# A nanobody against the strands and loops of RimM

A phenylalanine on a strand of RimM, a ribosome maturation factor from Deinococcus radiodurans, sat at the heart of this site, in a hydrophobic patch flanked by acidic residues.

Target sequence: MTRPEASGPPDATRLGHLLGPHGVQGGIKLYVLGDPAQVLALKRVYVESRGWLSLRRAEGMPPNLVLYLAGVSSREGAEELRGLQVYATDAELPDLEEGTFYYHDLRGLEVYGAGGERLGTVSDVMDAGHQDLLVVDYGGGTSFVPLQAPYVEVPLAGGKPGAVHLTADAPAGLIGPEPGEEDGAAES

Starting nanobody: QLQLVESGGGLVQAGGSMRLSCAASRNIEGYVVGWHRQAPGKQRELVAKIFLDRTIYADSVKGRFTISRDNTKNTVYLQMNSLKVEDTAVYYCAAFDLYDLEYYWGQGTQVTVSS

This is the structural model for those sequences.
Amino acid sequence: MTRPEASGPPDATRLGHLLGPHGVQGGIKLYVLGDPAQVLALKRVYVESRGWLSLRRAEGMPPNLVLYLAGVSSREGAEELRGLQVYATDAELPDLEEGTFYYHDLRGLEVYGAGGERLGTVSDVMDAGHQDLLVVDYGGGTSFVPLQAPYVEVPLAGGKPGAVHLTADAPAGLIGPEPGEEDGAAES
Amino acid sequence: QLQLVESGGGLVQAGGSMRLSCAASRNIEGYVVGWHRQAPGKQRELVAKIFLDRTIYADSVKGRFTISRDNTKNTVYLQMNSLKVEDTAVYYCAAFDLYDLEYYWGQGTQVTVSS
Repeated sequence: MTRPEASGPPDATRLGHLLGPHGVQGGIKLYVLGDPAQVLALKRVYVESRGWLSLRRAEGMPPNLVLYLAGVSSREGAEELRGLQVYATDAELPDLEEGTFYYHDLRGLEVYGAGGERLGTVSDVMDAGHQDLLVVDYGGGTSFVPLQAPYVEVPLAGGKPGAVHLTADAPAGLIGPEPGEEDGAAES
Repeated sequence: QLQLVESGGGLVQAGGSMRLSCAASRNIEGYVVGWHRQAPGKQRELVAKIFLDRTIYADSVKGRFTISRDNTKNTVYLQMNSLKVEDTAVYYCAAFDLYDLEYYWGQGTQVTVSS
């Protein structure tokens, strides 16, 4: 059994996944990846394997949201949606606050070192629980890079990330061949 | 002060199999753990690494080696099958701490593949 593809329809951003029923009138909890406020403004969402569903309303329930979707009016109906991924188109999402971005905007970006040298390309973003990791392909292999200040910056151009930059504070060798004889060779 | 102790190395005939173990002194879920090797006269190279459910392998070992982890034992394994003479090296376990961005290294274990 292969894992379901994480991508949604073209030009869509993954909002999160459905956790399970809330109440008896078809509410369903959403684990939200980004800013919950953006979801509250939507008129519809795309639900994995179910397509576009009108969003009748959404309510905050920290740390999650509760969604009420057209055609889902019972606890049993909501239970059928547990685990499914939820998306919205970029065009329907409200403008992001300055300095924020979605995970899918990072895939495919070039990664540069503090000196401006091209180091590789972001091939994926992983949720490691309490921090995000970039998966960076650097031609000779793959590195896991914490997406965190002060080591990594993602400048926005026109409200969207254009590249990923390591800062001068990032340790040497964070991207590239694992530490060699001079840095990573711990003598026992 | 994460400590890593490798075991399982030794002499093996070409075409054979061997399993290396890397026992950590504490929980390793916040670390990228991997195996590196250094053959005589060569630079140290990555063999395989694992973080959560993601594994990465050097091209030279894909299909022959498998990295895995057992978090309940704080241990990472390298199963090496279809061994070749060119796999002869000292194998080191390494862990990269994703919080402080520091590497921790084991002492290394010798693997010798005889023809």

All structures and outcomes here were predicted computationally, and none was measured in the lab. Numbering runs sequentially along each chain, without an antibody scheme.

That phenylalanine, target F144, was surrounded by binder V32 from CDR1 and F51, R54 and I56 from CDR2. Binder R54 and K49 formed salt bridges with target D124 and E178, respectively, while CDR3 lay against target P146, Y151, P171 and L174.

## The CDRs around the hydrophobic patch

L98V shortened a CDR3 leucine that rested on target L133 and P146. In sum, the prediction was a neutral change, and the starting design remained the running best. The variant could not be placed reliably, so its contacts offered no explanation.

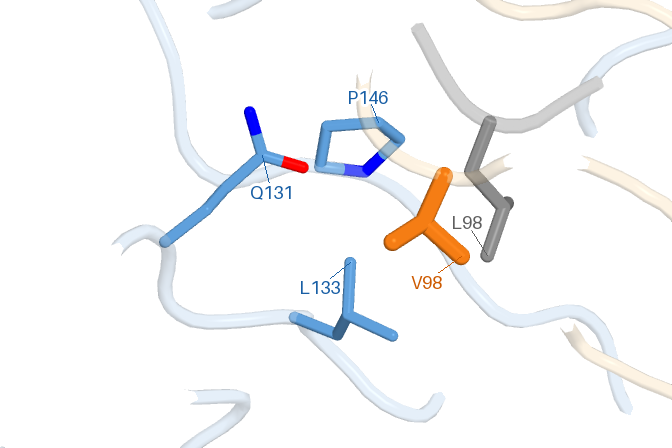
L98V, with the old side chain gray, the new one orange, and target Q131, L133 and P146 blue. Throughout, dashed lines are the polar contacts of just the one model drawn; the description keeps to bonds found in a majority of the models.

G30L+Y103W changed a CDR1 glycine with no steady contact and a CDR3 tyrosine lying against target E178 and P179. The pair seemed to hurt predicted binding and was dropped. With no dependable pose, neither substitution could be singled out.

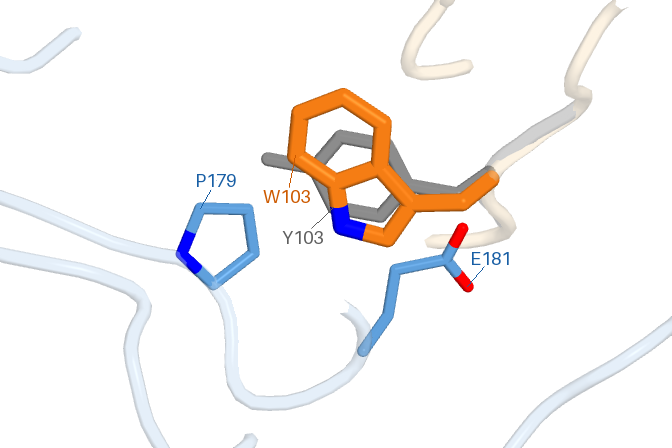
Y103W near target P179 and E181, with the old binder overlaid on the new pose.

L52I+R54N altered CDR2, where L52 grazed target M126, D127 and A128, and R54 paired with target D124 while leaning on M126 and F144. Against the target, this variant was predicted to perform worse than the running best and was set aside. Its pose was uncertain, but asparagine cannot form arginine's salt bridge, a plausible cost.

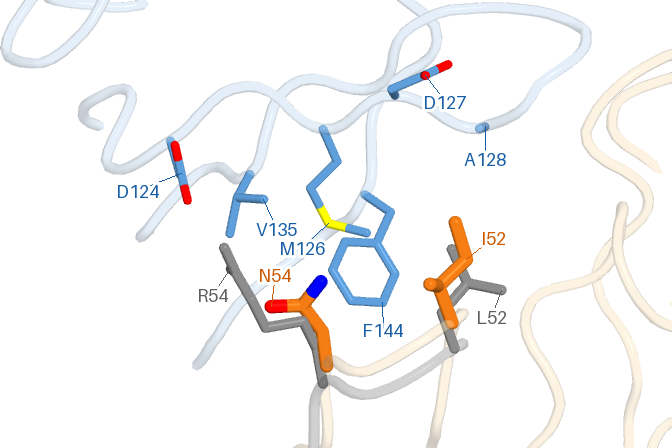
L52I+R54N beside target D124, M126, A128 and F144.

G30L+V32Q+F51M replaced the uninvolved binder G30, the valine touching target F144, and the phenylalanine spanning target M126, A128, L133 and F144. Its predicted binding was judged better, and it became the running best. Binder Q32 kept the F144 contact and added a hydrogen bond to target E178, while M51 lay on target L133 and F144. Binder L30 reached target H130, and binder L52 settled against target A128. Glutamine may have suited this boundary between ring and carboxylate, though no substitution was isolated.

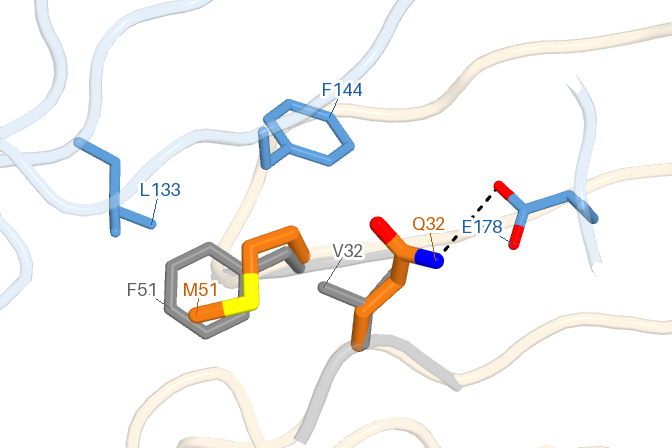
V32Q+F51M with target L133, F144 and E178, the old binder overlaid on the new pose.

I56V trimmed a CDR2 residue touching target T142 and F144. The computed result was neutral, so the running best stood. Valine kept only the F144 contact, and binder Q38 met G184 and A185 in the target's tail. The extra methyl group apparently mattered little.

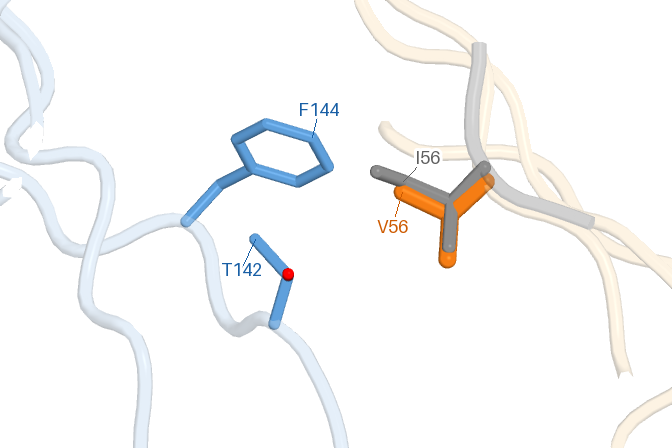
I56V beside target T142 and F144.

## CDR3 and the target's prolines

D100N+Y103W changed a binder aspartate with no steady partner and the tyrosine that now hydrogen-bonded to target E178 and touched P179. The change seemed to help in the prediction and was carried forward. Binder N100 stayed free, W103 covered target E178 and P179, and framework H36 gained a hydrogen bond to E178. A broader ring or less negative charge near an acidic target could have contributed. Y103W had also appeared in a losing variant, so the accompanying residues probably mattered.

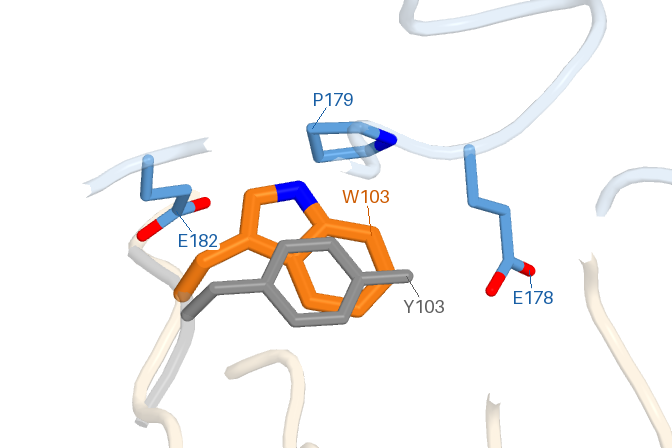
Y103W with target E178, P179 and E182.

Y99H replaced a CDR3 tyrosine that only brushed target H130, Q131 and Q148. The variant was predicted to perform on par with the running best and was not kept. Histidine rested on target Q131 and binder Q1 reached the target's tail, but binder H36 lost its hydrogen bond and other framework contacts lapsed. These shifts may have cancelled out.

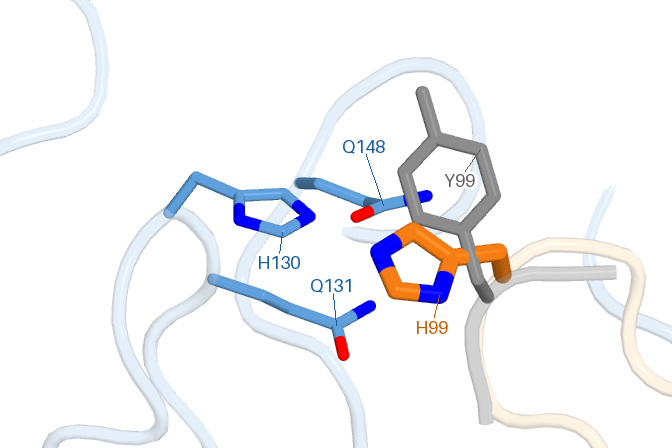
Y99H near target H130, Q131 and Q148.

Y31L+I56V+L98V+L101G involved all three CDRs. Binder Y31 had no steady contact, I56 touched target T142 and F144, L98 touched target L133 and F144, and L101 lay across target P146, Y151 and P171. Modelled binding was judged slightly better, making this the running best. Binder L31 stayed free, V56 kept both partners, V98 met target P146 and L174, and G101 merely skimmed P171. Binder Y99 now rested on target P146 and made a backbone hydrogen bond to Y151, so the smaller side chains may have let CDR3 reseat.

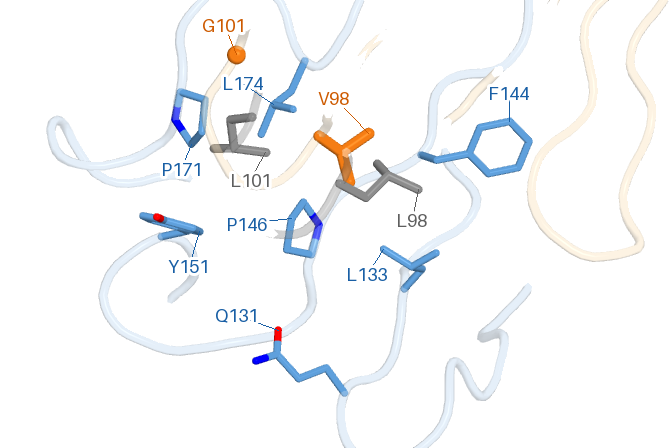
L98V+L101G among target L133, P146, Y151, P171 and L174.

V98D put a carboxylate where the binder's valine touched target P146 and L174. The prediction amounted to a large setback, and valine stayed. No reliable pose emerged, but stripping water from a charge to press it against nonpolar side chains would probably be costly.

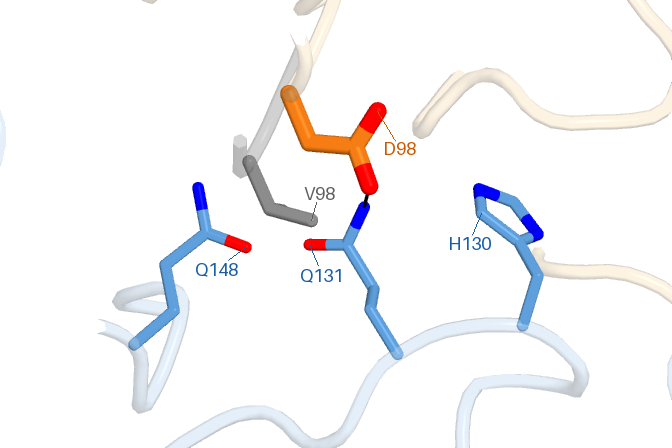
V98D near target H130, Q131 and Q148, with the old binder overlaid on the new pose.

## Charged positions and the CDR2 face

K49T+L52N+R54W+W103M replaced both of the binder's salt-bridging residues. Besides pairing with target E178, K49 had touched F144 and hydrogen-bonded to the T142 backbone, while R54 paired with target D124. Binder L52 lay on target M126, A128 and L133, and W103 on target E178 and P179. The combination seemed to hurt predicted binding badly and was discarded. Its placement was uncertain; the lost positive charges were a likely cause, but could not be separated from the other changes.

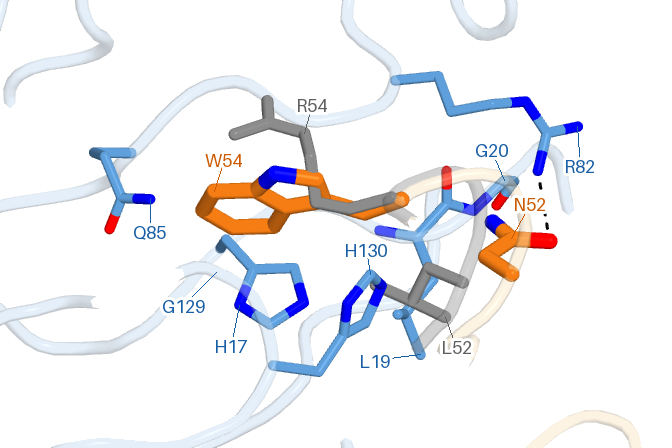
L52N+R54W near target H17, L19, R82 and H130, with the old binder overlaid on the new pose.

D97N neutralized a CDR3 aspartate with no steady target contact. This variant was predicted to perform slightly better than the running best and replaced it. Asparagine found no partner either, so contacts did not explain the gain, though weaker repulsion from the acidic target might.

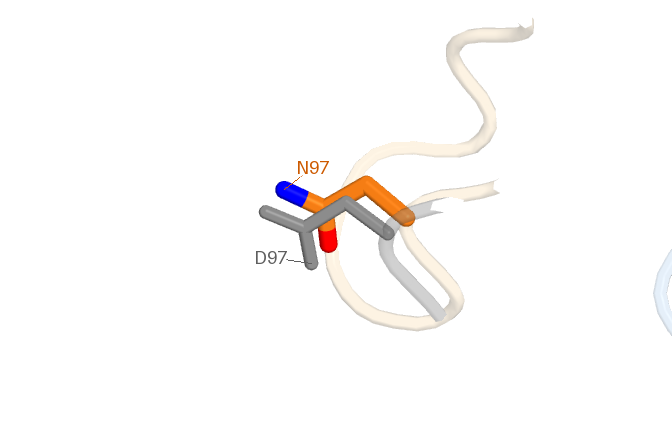
D97N, with no target residue close enough to draw.

M51Y+L52M+N100I changed the binder methionine on target L133 and F144, the leucine on target M126, A128 and L133, and an asparagine grazing target P171. Its computed binding was judged far worse, and it was dropped. Yet binder Y51 kept its packing and hydrogen-bonded to target Q131, M52 touched target A128, Q131 and L133, and I100 still grazed P171. Nothing in these contacts accounted for so large a loss.

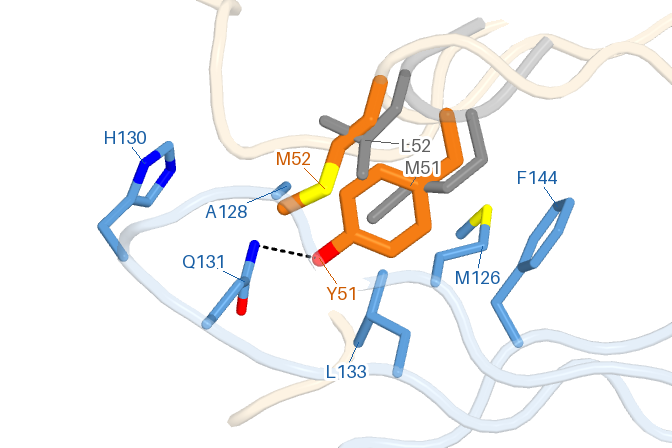
M51Y+L52M with target M126, A128, Q131, L133 and F144.

L30A+K49Q shortened a CDR1 leucine that by then had no steady contact and replaced the lysine engaging target T142, F144 and E178. The predicted outcome was a severe setback, and neither substitution was kept. There was no trustworthy pose. Glutamine can donate hydrogen bonds but carries no charge, making the lost salt bridge the likelier cause.

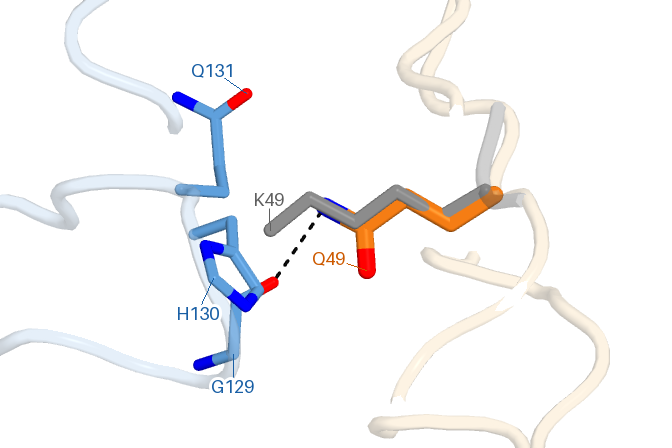
K49Q near target G129, H130 and Q131, with the old binder overlaid on the new pose.

L52G removed the CDR2 side chain lying on target M126, A128 and L133. The change seemed to help predicted binding and entered the running best. Glycine only brushed M126 and A128, while binder Y99 gained packing against target Y151. Less bulk or a freer backbone may have let the loops settle more comfortably.

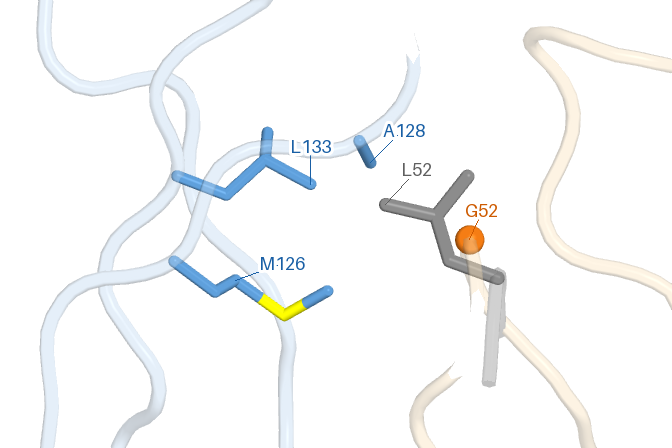
L52G beside target M126, A128 and L133.

M51I+R54V+V56N changed the binder methionine on target L133 and F144, the arginine paired with target D124, and the valine on target T142. The variant was predicted to perform worse than the running best and was not retained. Binder I51 kept its packing, V54 still touched target M126 and F144, and N56 hydrogen-bonded to target T142. With so much preserved, the missing salt bridge was the leading suspect.

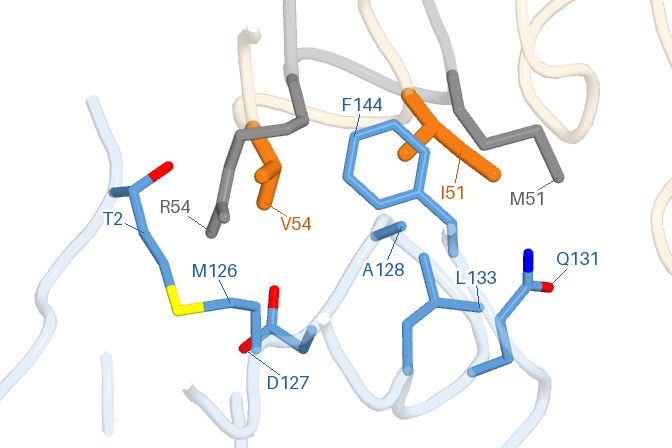
M51I+R54V with target M126, A128, L133 and F144.

L30Q+G52W+V56G+W103N altered the binder leucine now touching target Q131, the glycine near target M126 and A128, the valine on target T142, and the tryptophan on target E178 and P179. Its expected binding was judged far worse, leaving the running best unchanged. The pose was unreliable, so crowding at binder position 52 and lost packing at 56 and 103 remained only possibilities.

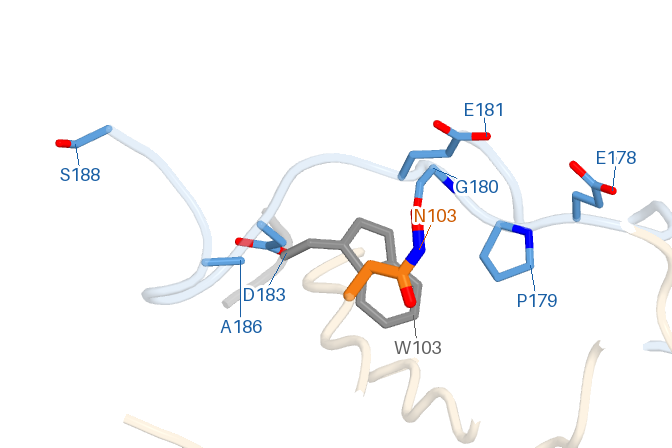
W103N near target E178, P179, G180 and E181.

## The whole interface

The best design overall was the one produced by L52G. It carried G30L+Y31L+V32Q+F51M+L52G+I56V+D97N+L98V+D100N+L101G+Y103W, had a confidently modelled interface, and was predicted to bind far better than the start.

Final sequence: QLQLVESGGGLVQAGGSMRLSCAASRNIELLQVGWHRQAPGKQRELVAKIMGDRTVYADSVKGRFTISRDNTKNTVYLQMNSLKVEDTAVYYCAAFNVYNGEWYWGQGTQVTVSS

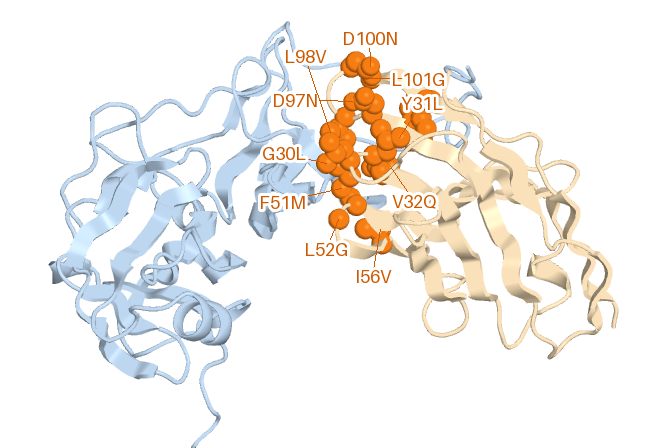
The final complex, with the target pale blue, the binder pale orange, and side chains that differ from the start as orange spheres.

The predictions favored a binder that covered target F144 and met the acids on either side with positive charges: K49 for target E178 and R54 for target D124. Every variant replacing either fared worse, although neither was changed alone. Around them, the favored set had binder M51 on target L133 and F144, Q32 donating a hydrogen bond to target E178, and W103 over target E178 and P179, each introduced alongside other substitutions. Valine or isoleucine served at binder position 56.

In CDR3, the predictions favored nonpolar F96 and V98 against the patch formed by target P146 and L174, with Y99 reaching target Y151. Single substitutions supported glycine over leucine at binder position 52 and, slightly, asparagine over aspartate at 97. The predictions argued against an acid at binder position 98, against giving up either salt bridge, and, less certainly, against added bulk at 51 and 52.